The site on this target posed a problem of mixed chemistry. Spread over helices, strands and loops, it set leucine, isoleucine and tyrosine side chains among charges of both signs, so a binder had to cover nonpolar surface without leaving polar groups stranded. The target was a domain of unknown function (DUF) from Anaerocolumna, annotated after an E. rectale gene, and the binder was a 94-residue minibinder. All structures and binding outcomes here were computed, not measured.

Target sequence: MKEEIGFKELEKNIETTIYEGILKLGYNPDEALSIYYDLDLLNYLLQKDFIHNIQCLDHLQEFITYVNPRLYNIDILLEKGRFKFTVPKEGIAYIYKENQNNNFLTELIKLVKTHNFTLEDVLAVFGHYSNEFVCEEMNNSEFQYVIYFKDSNIDKFKYCFSFDEMGGYYHRLLDYSFNRIMEE

Starting binder: NLMGMLQLALDVLEFLNEEEFTPYIKELRELIKELRKAKGDEKKKKEIKKRLVKILKEAIDIIENPEDGEEDEDSPDAKQGKRGAELLKEILKQ

Co-folded model of the target and the binder:
């Protein structure tokens, strides 16, 4: 039960990360894709406190079985202290197809690709999907704002933005260890 | 145009997420900041473009010429890198 919650969180992070890549760079049906996680991010997502990478890698063998019906036979390797997740082309195809109706993320990434978007543009995208979202101004050097829905059933990620006179930057914070940044 | 080129290069390298690209990612972020401050300064824009071209050529070289222990050309990593290199080459042609 607790392990299944962590596995769902990790699977969703993988799906969102890959789908953002597809939206930004284009879909190629003949390719597997690899993404990387560090131990701190995996502990956060899995709700674990592994100290050693090999303990986490052993636990992730159960995750491979858990996602097989959807992502097929993913491969997880430890490379230079990072966990490399390789999703086969069949799993990539599942992610692409499953997210065709993810209108929020599609609309958001379409906006951020313009590179000339404003905070108001971002808030409008969130507002299309809920009146109850949070926009917090942050006091750190990595980003200016974090925006997320109060209702995690709509979308559970926190989206980070920085702006200057010419436009904005977007970062999905979970890839960059949001909790670690907030504790600094 | 130049801003779009910088931002696409950054998107590609961040997605590939190889350790060797970390200094290039940092430099691209600096170039974007410099370009935003360089409104109307064509000399600065030319300098920024030269630095972008250098980054693109070096990143492409890293992708296409892996060190000893080269992976299988058909591996997922090799195919992902080739697509990344193709996108970077498209930027370089501009």
């Amino acid at each position: 039960m607790k392990e299944e919650i962590g596995f769902k969180e990790l699977e969703k992070n993988i799906e969102t990360t890959i789908y953002e890549g597809i939206l930004k760079l284009g879909y190629n049906p003949d390719e597997a894709l690899s993404i990387y996680y560090d131990l701190d991010l995996l502990n956060y997502l899995l709700q674990k406190d592994f100290i050693h990478n090999i303990q986490c890698l052993d636990h992730l063998q159960e995750f491979i079985t858990y996602v097989n019906p959807r992502l097929y036979n993913i491969d997880i390797l430890l490379e230079k202290g990072r966990f490399k997740f390789t999703v086969p082309k069949e799993g990539i195809a599942y992610i692409y197809k499953e997210n065709q109706n993810n209108n929020f993320l599609t609309e958001l990434i379409k906006l951020v690709k313009t590179h000339n978007f404003t905070l108001e543009d971002v808030l409008a995208v969130f507002g299309h999907y809920s009146n109850e979202f949070v926009c917090e101004e942050m006091n750190n050097s990595e980003f200016q704002y974090v925006i997320y829905f109060k209702d995690s059933n709509i979308d559970k990620f926190k989206y980070c933005f920085s702006f200057d006179e010419m436009g904005g930057y977007y970062h999905r914070l979970l890839d960059y260890s949001f909790n670690r940044i907030m504790e600094e | 145009n130049l801003m779009g080129m910088l931002q696409l290069a950054l998107d590609v390298l961040e997605f590939l997420n190889e350790e060797e690209f970390t200094p290039y990612i940092k430099e691209l972020r600096e170039l974007i900041k410099e370009l935003r401050k360089a409104k109307g300064d064509e000399k600065k824009k030319k300098e920024i473009k030269k630095r972008l071209v250098k980054i693109l050529k070096e990143a492409i070289d890293i992708i296409e010429n892996p060190e000893d222990g080269e992976e299988d050309e058909d591996s997922p990593d090799a195919k992902q890198g080739k697509r990344g290199a193709e996108l970077l080459k498209e930027i370089l042609k501009q």

Each variant was made from, and compared with, the best design so far, called the template.

## Variant 1: D11Q

D11Q, in helix 1, was predicted to impair binding. The binder's Asp11 had lain against target Lys24, and glutamine removed a negative charge that probably complemented the lysine. The variant could not be placed reliably on the target and was dropped.

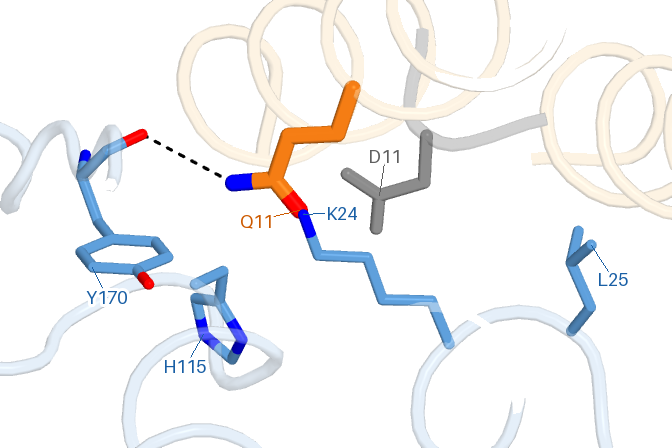
D11Q near target Lys24 and Leu25, with the old side chain in gray, the new one in orange and target residues in blue. The close-ups each come from a single predicted structure, whose polar contacts are dashed; the discussion ignores those that don't recur across predictions.

## Variant 2: E18Q/K39F/P76F

Predicted binding was reduced by E18Q/K39F/P76F. In the binder's loops, Glu18 had grazed target Tyr36 and Arg82, and Lys39 had rested on target Met166. Pro76, in helix 4, had met target Ala32 and Thr86. The phenylalanines may have been too bulky, but with the pose uncertain, no single replacement could be blamed.

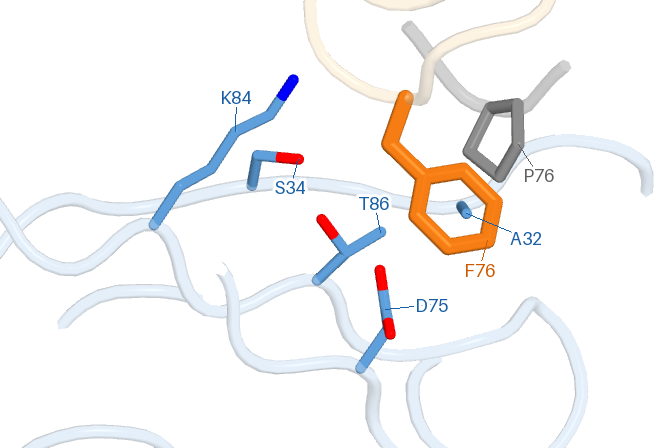
P76F with target Ala32, Lys84 and Thr86.

## Variant 3: V12M/L16M/Q80Y

V12M/L16M/Q80Y was expected to reduce affinity. Val12 and Leu16, in helix 1, had only brushed target Leu25 and Tyr36, respectively. Gln80, in helix 4, had packed against target Leu33 and hydrogen-bonded to the Ser34 backbone. A tyrosine ring could hardly reproduce that amide's geometry, a possible cause, although no dependable model emerged.

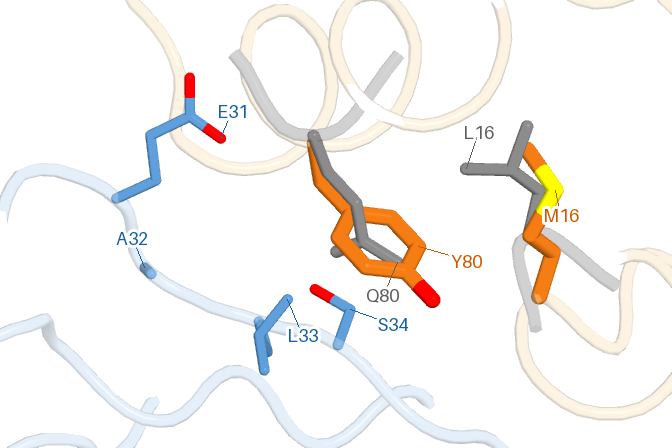
Q80Y and L16M, shown with target Ala32, Leu33 and Ser34.

## Variant 4: Q7R/R36H/L87E

The combination Q7R/R36H/L87E was predicted to impair binding. Gln7 in helix 1 had contacted target His115, Arg36 in helix 2 target Met166 and Tyr169, and Leu87 in helix 4 target Leu25. Charge and reach changed on all these helices at once, and the unresolved pose left the cause open.

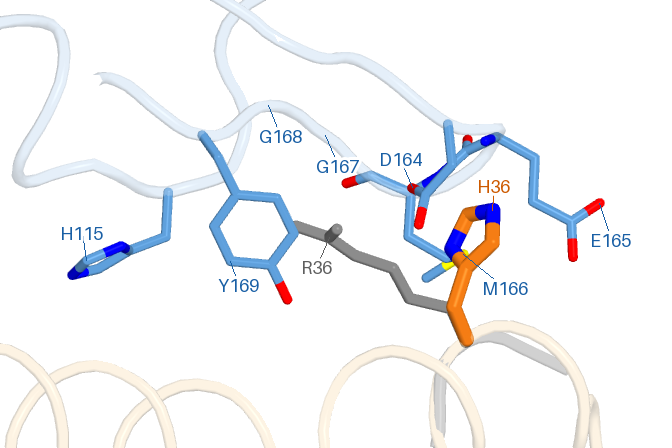
R36H near target Met166 and Tyr169, with the two designs superimposed.

## Variant 5: D11F

With D11F in helix 1, predicted binding was reduced, and the binder's placement was uncertain. Phenylalanine, like glutamine, offered target Lys24 no countercharge. That both a polar and an aromatic replacement fared worse suggested that the aspartate's carboxylate mattered.

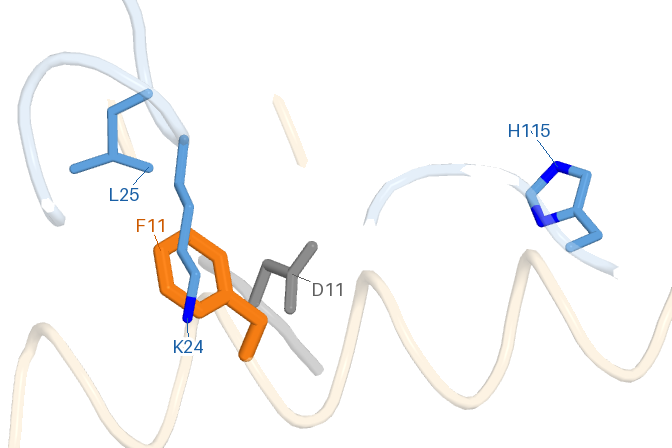
D11F beside target Lys24, Leu25 and His115.

## Variant 6: R83N

R83N, in helix 4, left predicted binding essentially unchanged. Arg83 had hydrogen-bonded to the backbone of target Leu25 and Gly26 and leaned on Glu31. The shorter asparagine gave no trustworthy pose, but the outcome hinted that those bonds contributed little. The starting design remained the template.

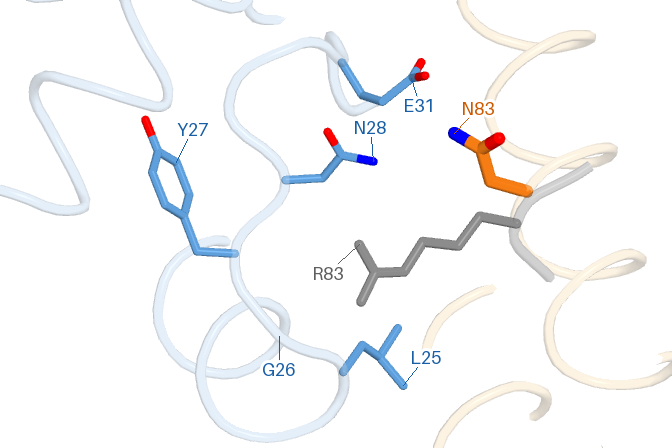
R83N with target Leu25, Gly26 and Glu31.

## Variant 7: V12R/N17I/R29K

Affinity was expected to fall with V12R/N17I/R29K. Loop residue Asn17 had lain on target Tyr36, its backbone bonded to target Arg82, while Arg29 in helix 2 had skimmed target Tyr169 and His171. Arginine at position 12 of helix 1 might have put charge near nonpolar target Leu25, but there was no reliable structure to check.

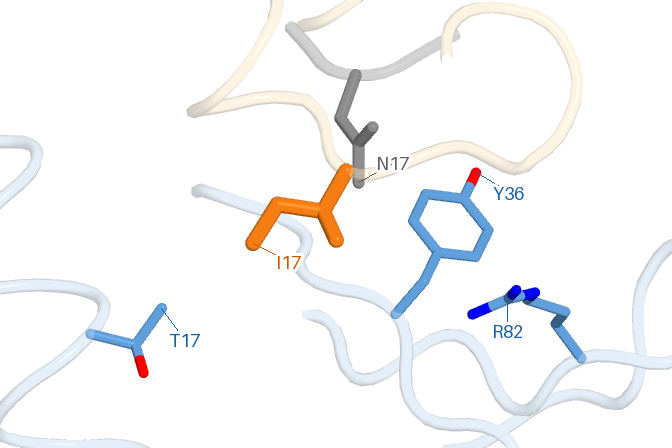
N17I with target Thr17, Tyr36 and Arg82.

## Variant 8: M3L

M3L, in helix 1, was expected to enhance affinity. Met3 had made no lasting contact, whereas Leu3 settled on target Gly167 and Gly168. Glycines leave backbone exposed, and a compact, branched side chain plausibly covered it well. The pose also shifted: the binder's Arg36 traded target Met166 for Gln144, and its Lys79 reached target Glu31. This variant became the template.

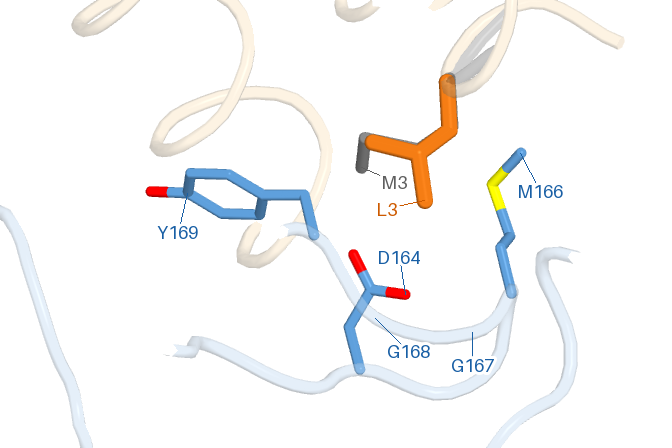
M3L with target Gly167, Gly168 and Tyr169, the two designs superimposed.

## Variant 9: E19A/K33E/Q80I

E19A/K33E/Q80I was predicted to impair binding severely. In helix 2, Glu19 had been just within reach of target Arg82, and Lys33 of target Ser141 and Glu142. The replacements removed one possible charge pair and risked repulsion at the other, while isoleucine in helix 4 could not supply Gln80's hydrogen bond to target Ser34. Any of these might have contributed, and the pose was indeterminate.

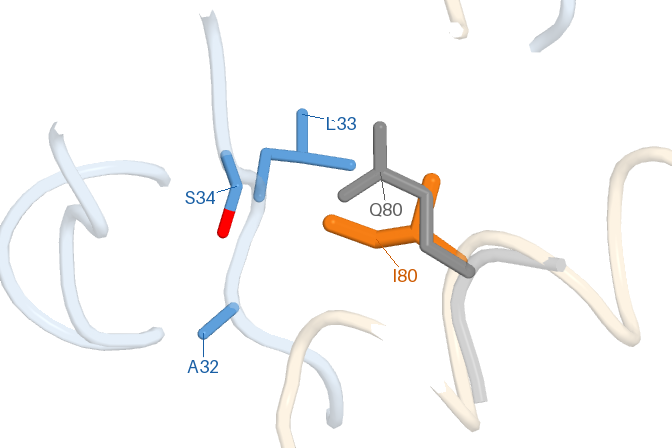
Q80I with target Ala32, Leu33 and Ser34.

## Variant 10: T22F

Predicted binding was about the same after T22F, in helix 2. Thr22 had no steady partner, but the phenylalanine lay against target Arg82, as aromatic rings often do. The binder's Glu18 gained packing on target Tyr36, while its Arg36 lost target Gln144. Gains and losses apparently balanced, and the replacement was not kept.

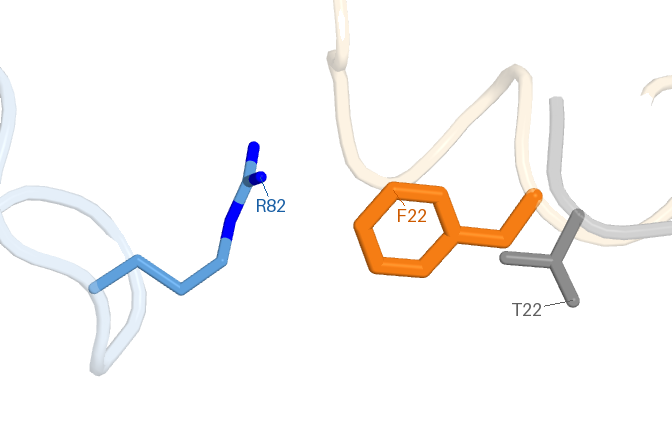
T22F beside target Arg82.

## Variant 11: N1Y/L2W/R29N

N1Y/L2W/R29N was expected to reduce affinity sharply. At the start of the binder, Asn1 and Leu2 had made only glancing contact with target His115 and Met166, respectively, as had Arg29 of helix 2 with target His171. Large rings may have crowded the neighboring Leu3, but such slight contacts did not explain the loss, and no credible pose was found.

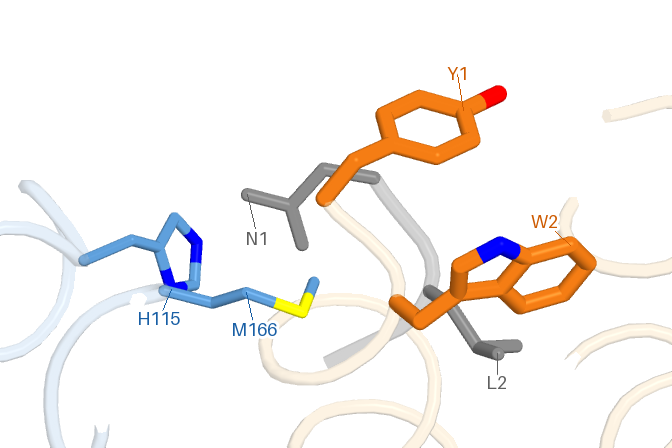
N1Y and L2W near target His115 and Met166, with the two designs superimposed.

## Variant 12: F15V/E18N/I32M

Predicted binding was greatly reduced by F15V/E18N/I32M. Phe15, in helix 1, had covered a nonpolar patch formed by target Gly21, Leu25, Leu33 and Ile35, which valine was probably too small to fill. However, loop residue Glu18 had also hydrogen-bonded to target Tyr36, and Ile32 in helix 2 had rested on target Tyr169. The complex was too uncertain to separate these effects.

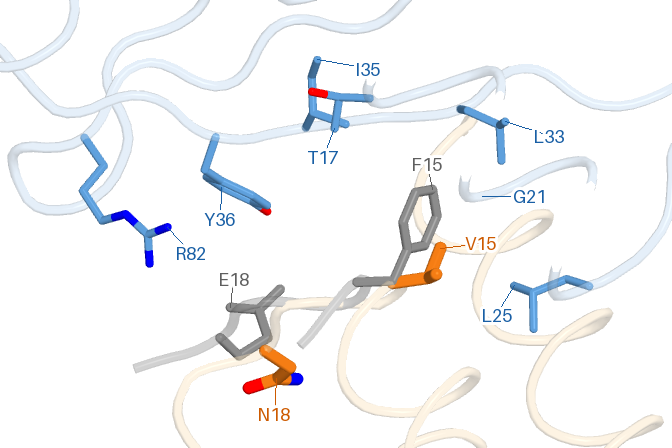
F15V and E18N with target Gly21, Leu25, Leu33, Ile35 and Tyr36.

## Variant 13: R83K

R83K, in helix 4, made no appreciable difference to predicted binding. Arginine had hydrogen-bonded to the backbone of target Leu25, which lysine merely grazed. As with asparagine, that bond seemed dispensable. The template was unchanged.

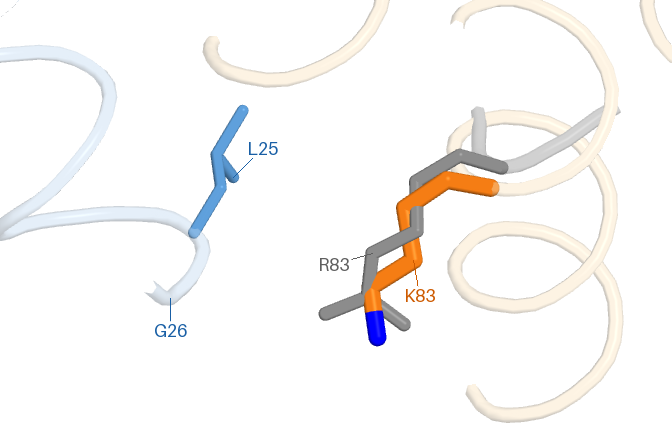
R83K with target Leu25 and Gly26.

## Variant 14: L87N

L87N, in helix 4, was predicted to improve binding. Leucine had packed against target Leu25, and asparagine kept only a light contact. Meanwhile the binder's Arg83 gave up its bond to the Leu25 backbone and formed a salt bridge with target Glu31. The smaller, polar residue may have let the helix sit more comfortably, though the contacts did not fully explain the gain. Asn87 joined Leu3 in the template.

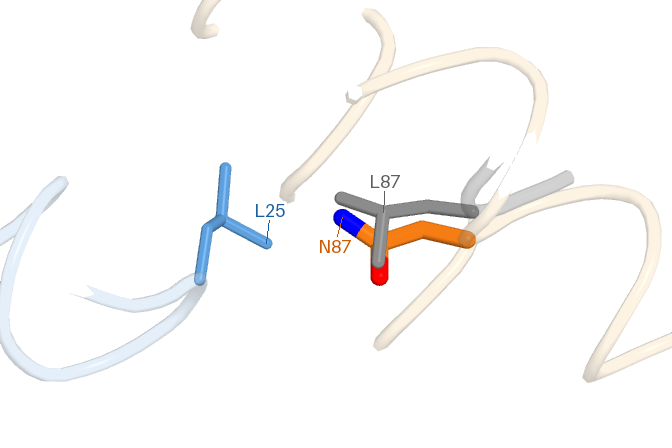
L87N beside target Leu25.

## Variant 15: L35N/K50E/R83K

L35N/K50E/R83K was expected to enhance affinity greatly. In helix 2, Leu35 had hardly reached target Asp164, whereas Asn35 hydrogen-bonded to it, an amide being a more natural partner for a carboxylate. Position 50, in helix 3, had no stable target contact before or after. In helix 4, Lys83 lay on target Gly26 and Tyr27, replacing arginine's contact with Asn28 and salt bridge to Glu31.

Elsewhere, the binder's Leu3 gained target Asp164, and its Phe15 gained target Tyr27 and Ile35. Binder Asp77 no longer sat near the like charge of target Glu79, while contacts with target Ser162 and Thr86 were lost. Since R83K alone had been neutral on an earlier template, Asn35 was an attractive explanation, but it was never tested alone. All three replacements were carried forward.

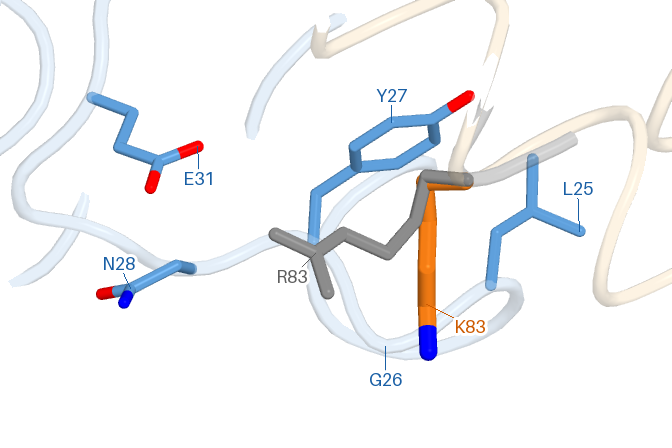
R83K with target Gly26, Tyr27, Asn28 and Glu31.

## Variant 16: K49R

With K49R, in helix 3, predicted binding was effectively unchanged. Neither side chain engaged the target steadily, and the charge was conserved. The binder's Gln7 lost its contact with target His115, without evident cost. The replacement was not adopted.

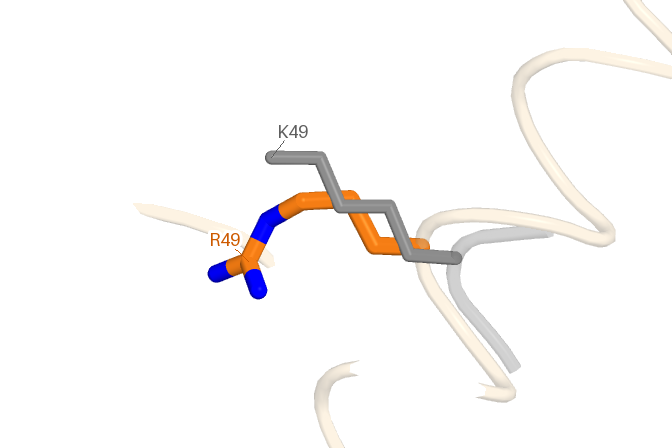
K49R, with no target residue close enough to be drawn.

## The design and its target

The best design was variant 15, carrying M3L/L35N/K50E/R83K/L87N. Its predicted binding was far better than that of the starting binder, and its interface was modelled with confidence.

Final binder: NLLGMLQLALDVLEFLNEEEFTPYIKELRELIKENRKAKGDEKKKKEIKERLVKILKEAIDIIENPEDGEEDEDSPDAKQGKKGAENLKEILKQ

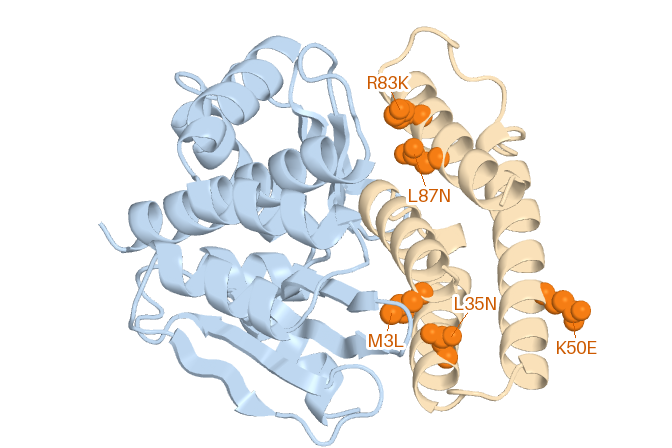
The final complex, with the target in pale blue, the binder in pale orange and side chains that differ from the start as orange spheres.

The predictions favored nonpolar anchors surrounded by matched polar groups. In the final model, the binder's Phe15 covered the target patch around Leu25 and Leu33, its Leu3 lay by target Gly168, and its Leu10 and Ile32 met target Tyr169. Single replacements supported leucine over methionine at binder position 3, aspartate at 11 opposite target Lys24, and asparagine over leucine at 87, which ultimately hydrogen-bonded to the target's Leu25 backbone.

With less direct evidence, the models favored amides at binder positions 35 and 80, bonding to target Asp164 and the Ser34 backbone. They also paired binder Glu20, Arg29, Lys45 and Asp77 with target Lys80, Glu142, Glu165 and Lys84, respectively. Binder positions 22, 49 and 83 tolerated the changes tried.

The predictions argued against neutralizing the binder's Asp11. More tentatively, because the replacements came in groups, they disfavored shrinking Phe15, replacing Gln80 with tyrosine or isoleucine, adding large rings at the binder's N terminus, and placing an acid at position 33 near target Glu142.